# Fitting a two-helix minibinder to a Chloroflexota carrier domain

The binder covers a helix and its flanking loops on a carrier domain-containing protein from Chloroflexota. This surface has a hydrophobic middle, with an arginine on one side and several glutamates around the rim. Every structure and binding effect described here is a computational prediction, not a measurement.

Target sequence: MDYRESLRNYIQNDLLANQAGVNIGYDDDLLLSGLLNSLSVMRLVSHIQEYYRIEVPVEDVIIENFATVQALADYLKQRGI

Starting binder, 71 residues: NNSPVSPEGREELEEIDRAAEEIKDTLLDIADIIDEIDDEELSEELESALYAAYLAVKKLQEKVREALRRG

Folding the sequences together gives this model.
Amino acid sequence: MDYRESLRNYIQNDLLANQAGVNIGYDDDLLLSGLLNSLSVMRLVSHIQEYYRIEVPVEDVIIENFATVQALADYLKQRGI
Amino acid sequence: NNSPVSPEGREELEEIDRAAEEIKDTLLDIADIIDEIDDEELSEELESALYAAYLAVKKLQEKVREALRRG
Repeated sequence: MDYRESLRNYIQNDLLANQAGVNIGYDDDLLLSGLLNSLSVMRLVSHIQEYYRIEVPVEDVIIENFATVQALADYLKQRGI
Repeated sequence: NNSPVSPEGREELEEIDRAAEEIKDTLLDIADIIDEIDDEELSEELESALYAAYLAVKKLQEKVREALRRG
């Protein structure tokens, strides 16, 4: 399953809702750019666990998995959902 | 601990799991309140502390769920 569009929509339209006109691509840096802060990461982790019905271990909450929509989608695919 | 969890121990672990979930929900509510703070330096300090608390509760819950899977 390709998760990129659903992840992008949540991040863009829910987490970044207060930033009018924001349009993020699959490879845009979300963390080092400052677009998402630690609280946004908390919200994202919670959303992923609820929406995709998986556990995201604390050790997986790292830049390599969360830096871009593409990285997150790859992470979910690796988890076999 | 490699021993099976007793029926009473399982019930306590399940209670902790539910409580941890409620705590995480409350921490997310606090995140919404922090977003309303105009003092940027204070907001960043509270964000850091809140994030650490969230990860700690999440880790507690992971340990509980790991123990439940062994039973």

At the start, the binder's first helix lays Leu28, Ala31 and Ile34 against the stretch of target from Leu39 to Arg43, while its Asp32 and Asp35 form salt bridges with that arginine. The second helix sets Leu50, Tyr51 and Tyr54 around target Met42, then runs along the target's Glu55 to Glu59 segment.

All edits are to the binder. Each candidate is built from and compared with the parent sequence, meaning the best design so far.

## Candidate 1

Relative to the parent sequence, Leu28Phe, Tyr54Pro, Leu55Phe and Arg65Asn make the predicted interaction much weaker. No reliable binding arrangement emerges. Proline is a likely culprit: it removes the ring that rests on target Met42 and, lacking a backbone NH, disrupts helical hydrogen bonding.

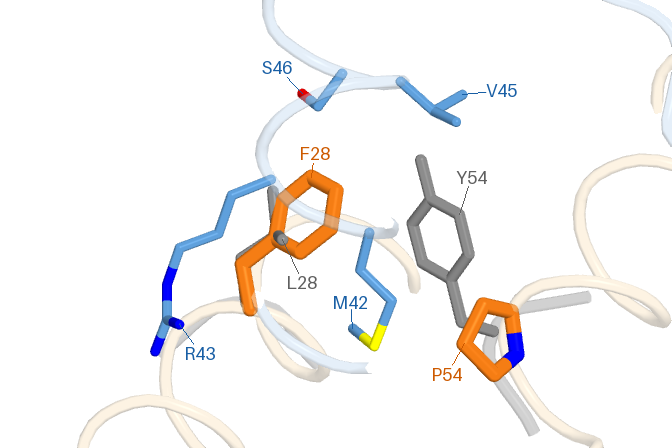
Leu28Phe and Tyr54Pro laid onto the parent's pose near target Met42, Arg43, Val45 and Ser46, with old side chains gray, new ones orange and target residues blue. Only one of the repeated predictions is pictured each time, with dashes for its possible hydrogen bonds; the text goes by what most predictions agree on, which may be fewer bonds.

## Candidate 2

Predicted binding after Leu27Ala and Lys58Leu is improved. Binder Lys58 donates hydrogen bonds to target Gln49 and the Val56 backbone; leucine gives these up but still lies against target Val58. Binder Tyr54 gains contact with target Val45, while binder Glu62 loses its hydrogen bond to the target backbone. Position 27 only grazes target Met42 either way, so the gain plausibly comes from replacing a charge beside a hydrophobic patch. Both edits enter the parent sequence.

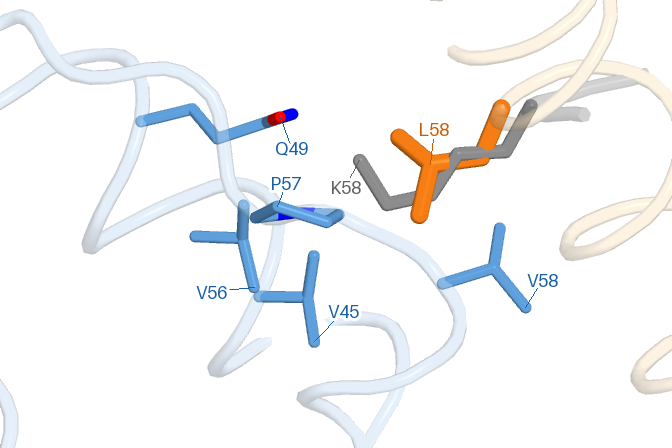
Lys58Leu beside target Val45, Gln49, Val56, Pro57 and Val58.

## Candidate 3

Modeled together, Glu21Asp, Leu28Val, Glu47Arg and Tyr54Arg appear to impair binding severely. The complex cannot be placed with confidence. In the parent, binder Tyr54 covers target Met42 and Val45 and hydrogen-bonds to Ser46, a role that charged, flexible arginine probably fills poorly. Valine also shortens the reach of binder position 28 toward target Met42.

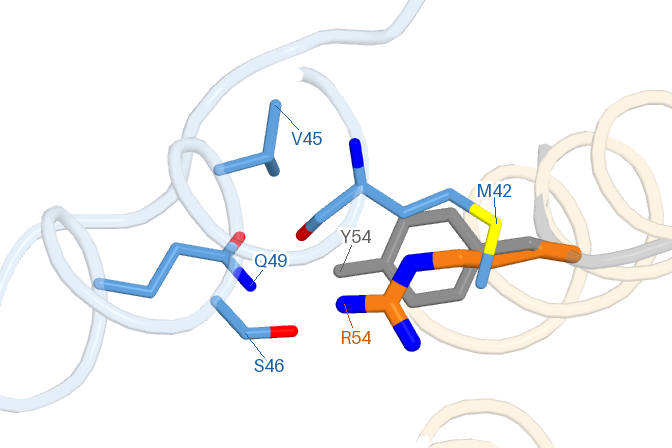
Tyr54Arg laid onto the parent's pose near target Met42, Val45, Ser46 and Gln49.

## Candidate 4

Ala31Leu, Glu47Gln and Arg65Tyr make the predicted interaction far weaker, leaving no dependable model of the complex. Binder Ala31 sits against target Leu39, where leucine may not fit. Tyrosine also cannot reproduce the salt bridge from binder Arg65 to target Glu55.

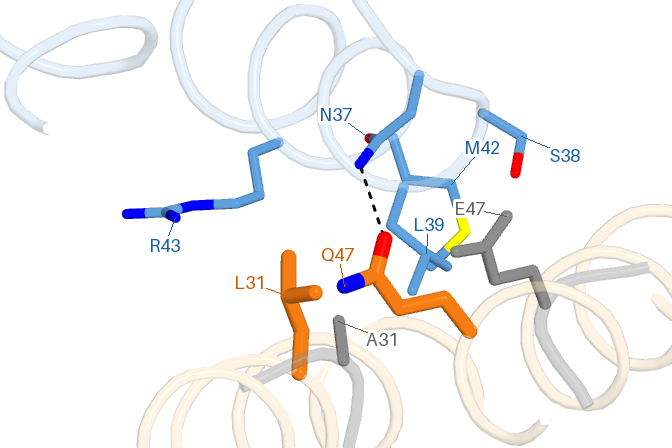
Glu47Gln and Ala31Leu near target Asn37, Ser38, Leu39, Met42 and Arg43.

## Candidate 5

Computed binding after Asp35Glu, Tyr54Arg and Lys59Glu is greatly reduced, and the binder's placement becomes uncertain. Arginine again replaces the ring over target Met42 and Val45. Meanwhile, the charge reversal at binder position 59 puts an acid near the target's own Glu59, which may add repulsion.

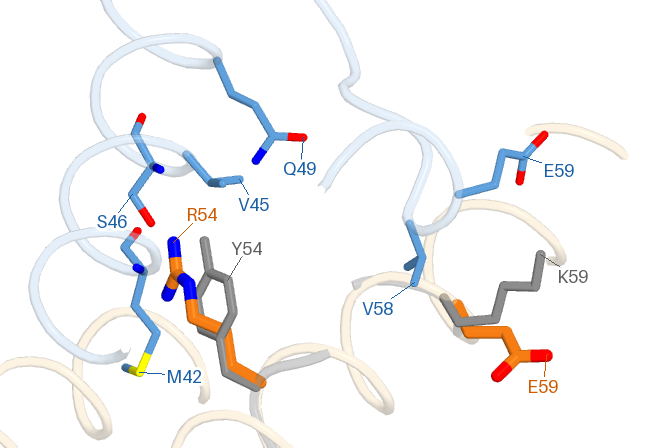
Tyr54Arg and Lys59Glu laid onto the parent's pose near target Met42, Val45, Ser46, Gln49, Val58 and Glu59.

## Candidate 6

In the model, Gly9Asp, Glu21Gln and Glu62Asn appear to enhance binding. Binder Glu21 and Glu62 sit near target Glu50 and Glu59, respectively, so neutral amides should ease repulsion. Asn62 also hydrogen-bonds to the backbone of target Val56 and Val58 while staying against Pro57. Binder Leu55 now meets target Val58, although binder Arg65 loses its salt bridge, and position 9 has no steady contact. All three edits are carried forward, with their separate contributions unknown.

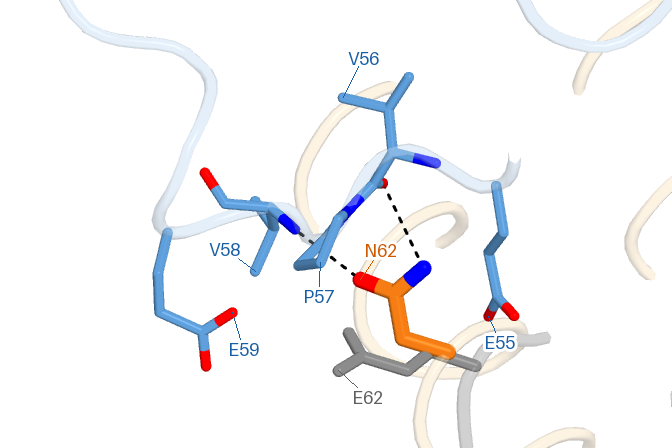
Glu62Asn beside target Glu55, Val56, Pro57, Val58 and Glu59.

## Candidate 7

Compared with the new parent, Gln21His, Leu28Asp, Leu55Phe and Arg65Asp make the predicted interaction much weaker. No convincing complex forms. Aspartate at binder position 28 would press a charge against target Met42, and at 65 it would face target Glu55. Phenylalanine may also crowd target Val58.

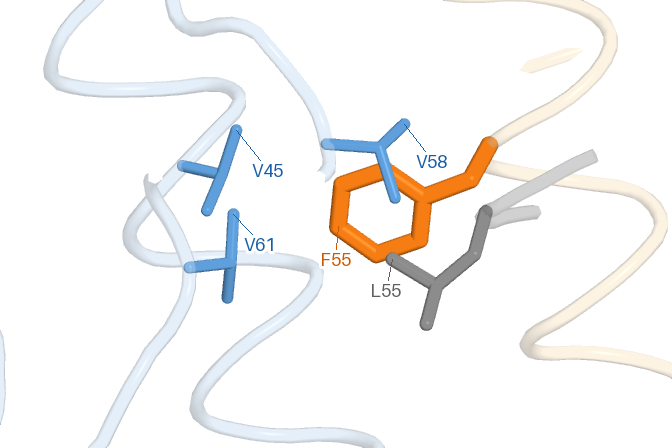
Leu55Phe near target Val45, Val58 and Val61.

## Candidate 8

Expected binding after Leu28Pro, Ala31Val and Leu55Asn drops sharply, with no trustworthy placement. Proline probably distorts the first helix where it meets target Met42 and Arg43. The other edits add bulk against target Leu39 and polarity against target Val58.

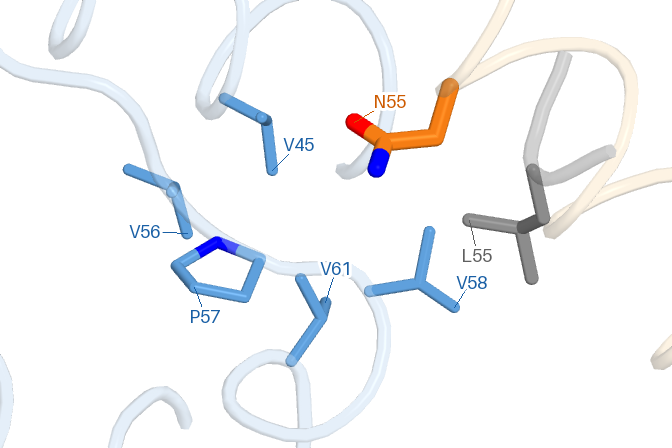
Leu55Asn near target Val45, Val56, Pro57, Val58 and Val61.

## Candidate 9

Ala27Leu, Leu28Phe, Glu47Gln and Tyr51His appear, in the model, to impair binding greatly. Yet binder Phe28 keeps target Met42 and Arg43 and adds Ser46, and binder Gln47 hydrogen-bonds to target Asn37. Binder His51 retains the tyrosine's neighbors, target Ser38, Val41 and Met42, and bonds to the Ser38 backbone. Leu27 makes no steady contact. These contacts do not explain the loss, though histidine's smaller, more polar ring may cover the patch less well.

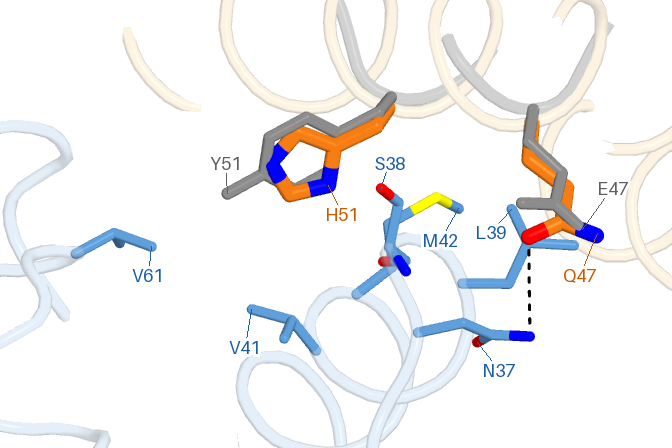
Tyr51His and Glu47Gln near target Asn37, Ser38, Leu39, Val41, Met42 and Val61.

## Candidate 10

Leu28Glu, Glu47Gln, Leu55Ile and Lys59Arg make the computed interaction far weaker, and the docking is unresolved. The most drastic change is at binder position 28. Glutamate might seem a partner for target Arg43, but this position also touches target Met42, where burying a charge is probably costly.

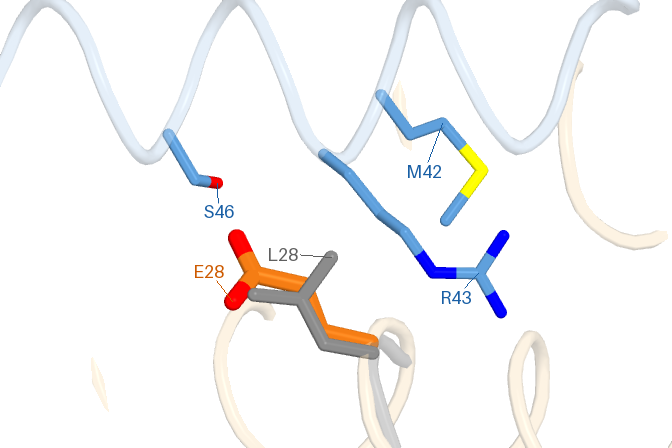
Leu28Glu laid onto the parent's pose near target Met42, Arg43 and Ser46.

## Candidate 11

Predicted binding after Pro7Gly and Val64Thr is about the same. Neither position touches the target consistently, before or after, which fits the lack of effect. The parent sequence stays.

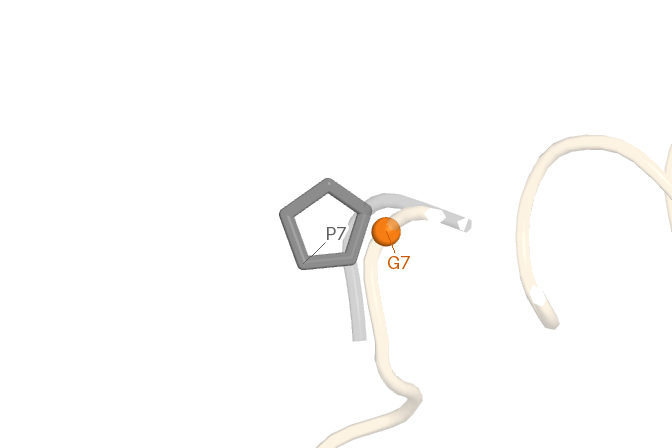
Pro7Gly, with no target residue close enough to be drawn.

## Candidate 12

Modeled as a set, Lys24Arg, Asp35Glu and Glu47Gln appear to leave binding essentially unaffected. Binder Arg24 gains a hydrogen bond to target Ser46. Binder Glu35 preserves the salt bridge with target Arg43 and joins binder position 47 against target Leu39, while binder Ile34 and Leu50 lose touch with that leucine. Gains and losses may cancel, and the edits are not kept. Glu47Gln now looks a less likely cause of the earlier drops.

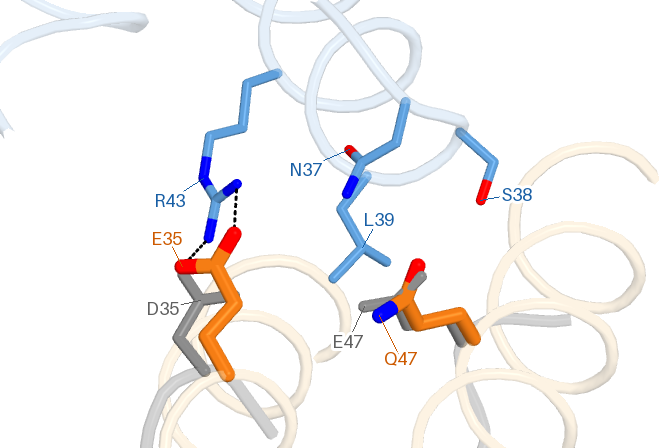
Glu47Gln and Asp35Glu near target Asn37, Ser38, Leu39 and Arg43.

## Candidate 13

Relative to the parent sequence, Ser6Pro, Ile16Met, Lys24Leu and Val64Thr make the predicted interaction stronger. Binder Lys24 only brushes target Ser46 and Gln49, and none of the new side chains makes steady contact. Binder Leu50 also leaves target Leu39, so the contacts offer no explanation. An effect on the binder's own fold is possible, since leucine and methionine suit helices and proline stiffens loops. All four edits are carried forward.

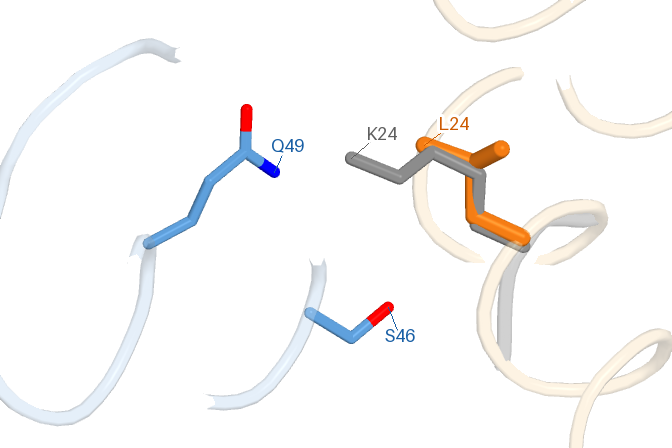
Lys24Leu near target Ser46 and Gln49.

## Candidate 14

Computed binding after Ala31Gly, Glu47Pro, Lys59Val and Arg65Lys is greatly reduced. Binder Gly31 trades contact with target Leu39 for a backbone hydrogen bond to target Arg43. The other edited positions keep their partners, but binder Leu55 loses target Val58 as Leu50 regains target Leu39. Glycine and proline both destabilize helices, which may matter more than these shifts.

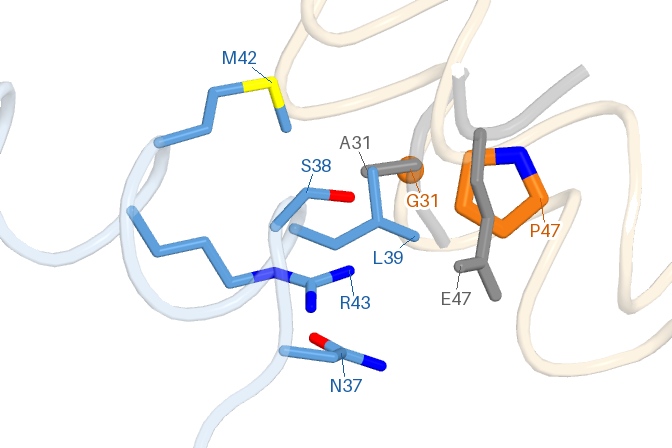
Glu47Pro and Ala31Gly near target Asn37, Ser38, Leu39, Met42 and Arg43.

## Candidate 15

Ala31Arg and Gln61Ser appear to impair modeled binding severely. Binder Arg31 still touches target Leu39 and hydrogen-bonds to its backbone, but it brings a positive charge close to target Arg43, and binder Asp35 loses its salt bridge there. Ser61 gives up only a glancing contact with target Gln49, so the arginine is the likelier cause.

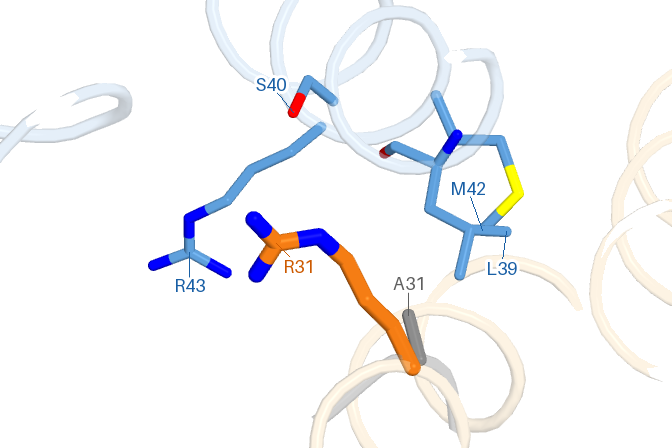
Ala31Arg beside target Leu39, Ser40, Met42 and Arg43.

## Candidate 16

Tyr54Thr and Leu55Phe make the predicted interaction much weaker, with no secure binding position. The parent's Tyr54 lies over target Met42 and Val45 and hydrogen-bonds to Ser46 and the Met42 backbone. Threonine keeps a hydroxyl but is probably too short to do that work. Phenylalanine's bulk beside target Val58 may contribute too.

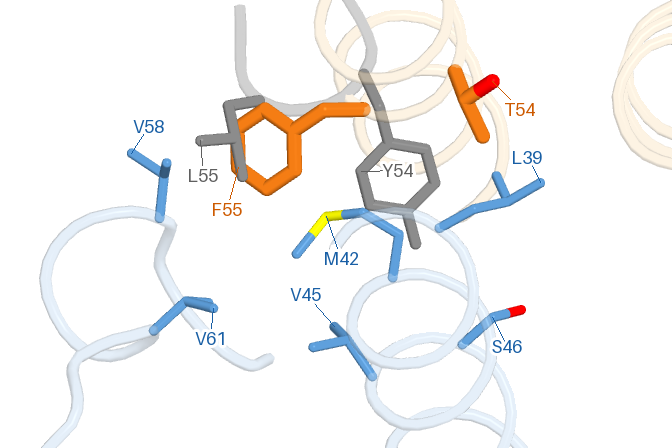
Tyr54Thr and Leu55Phe near target Leu39, Met42, Val45, Ser46, Val58 and Val61.

## Candidate 17

Expected binding after Ala31Leu, Asp32Glu and Tyr51Trp falls steeply, and no clear complex results. Each edit enlarges a contacting side chain: position 31 against target Leu39, 32 against Arg43, and 51 against Ser38, Val41 and Met42. Crowding is a reasonable inference, although no single edit can be blamed.

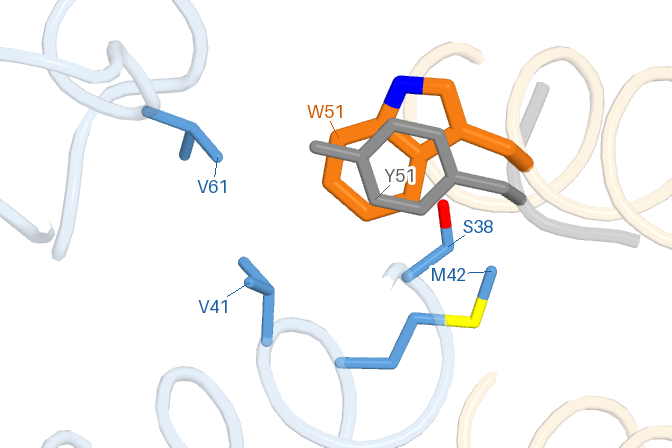
Tyr51Trp near target Ser38, Val41, Met42 and Val61.

## Candidate 18

In the model, Asp35Glu and Leu55Asn appear to impair binding. Binder Glu35 keeps the salt bridge to target Arg43 and adds contact with Leu39, as in candidate 12, where it is tolerated. Suspicion therefore falls on binder Asn55, which still touches target Val58 but offers a polar amide to a hydrophobic side chain. A new hydrogen bond from binder Gln61 to target Gln49 does not compensate.

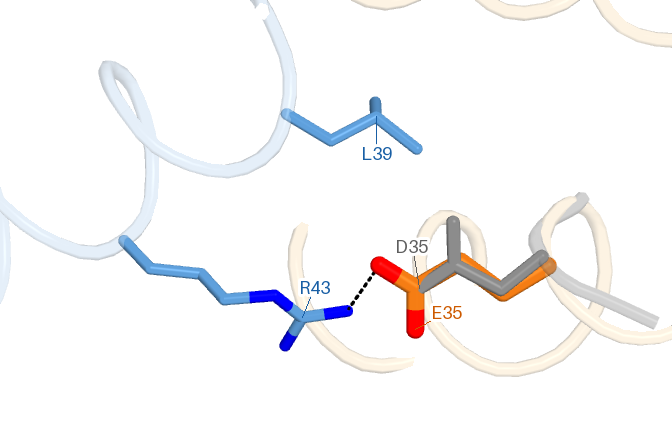
Asp35Glu beside target Leu39 and Arg43.

## Candidate 19

Asp32Val, Asp35Asn, Leu58Pro and Arg65Glu make the predicted interaction far weaker, and the binder finds no well-defined position. The edits remove the acids paired with target Arg43, put a helix breaker against target Val58 and bring a like charge to target Glu55. Any of these could hurt.

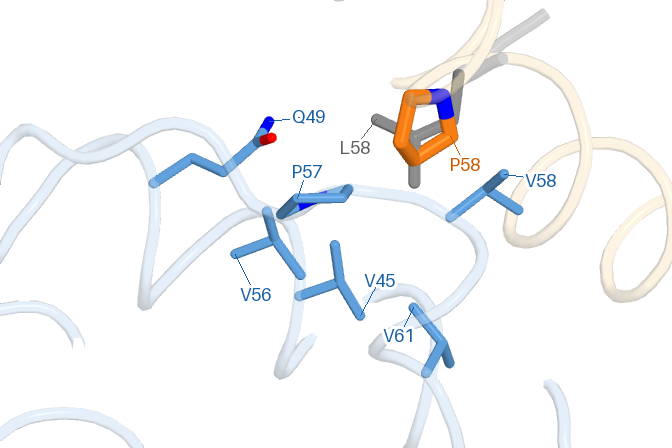
Leu58Pro laid onto the parent's pose near target Val45, Gln49, Val56, Pro57, Val58 and Val61.

## What this target wants from a binder

The best design is candidate 13, with a confidently modeled interface and predicted binding far better than at the start. It carries Ser6Pro, Gly9Asp, Ile16Met, Glu21Gln, Lys24Leu, Leu27Ala, Lys58Leu, Glu62Asn and Val64Thr.

Final sequence: NNSPVPPEDREELEEMDRAAQEILDTALDIADIIDEIDDEELSEELESALYAAYLAVLKLQNKTREALRRG

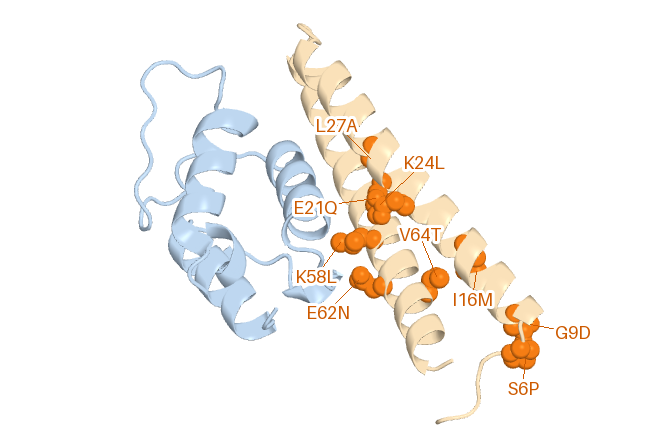
The final complex, with the target pale blue, the binder pale orange and side chains that differ from the start as orange spheres.

The predictions favor hydrophobic cover for target Met42 from binder Leu28, Leu50, Tyr51 and Tyr54, with Tyr54 also hydrogen-bonding to target Ser46. Beside target Leu39, they favor a small alanine at binder position 31, accompanied by Ile34 and Glu47. Against target Val58, they favor leucines at binder positions 55 and 58.

Around this core, the favored design pairs acids at 32 and 35 with target Arg43, and Arg69 with target Glu55. It uses neutral amides at 21 and 62 near the target's glutamates, with Asn62 bonding to the loop backbone.

The predictions disfavor proline in the contacting helix segments, charge at binder position 28, replacement of either tyrosine, bulk or positive charge at 31, a polar residue at 55, and acids facing the target's glutamates. Because every candidate combines edits, these preferences are inferences from groups of changes.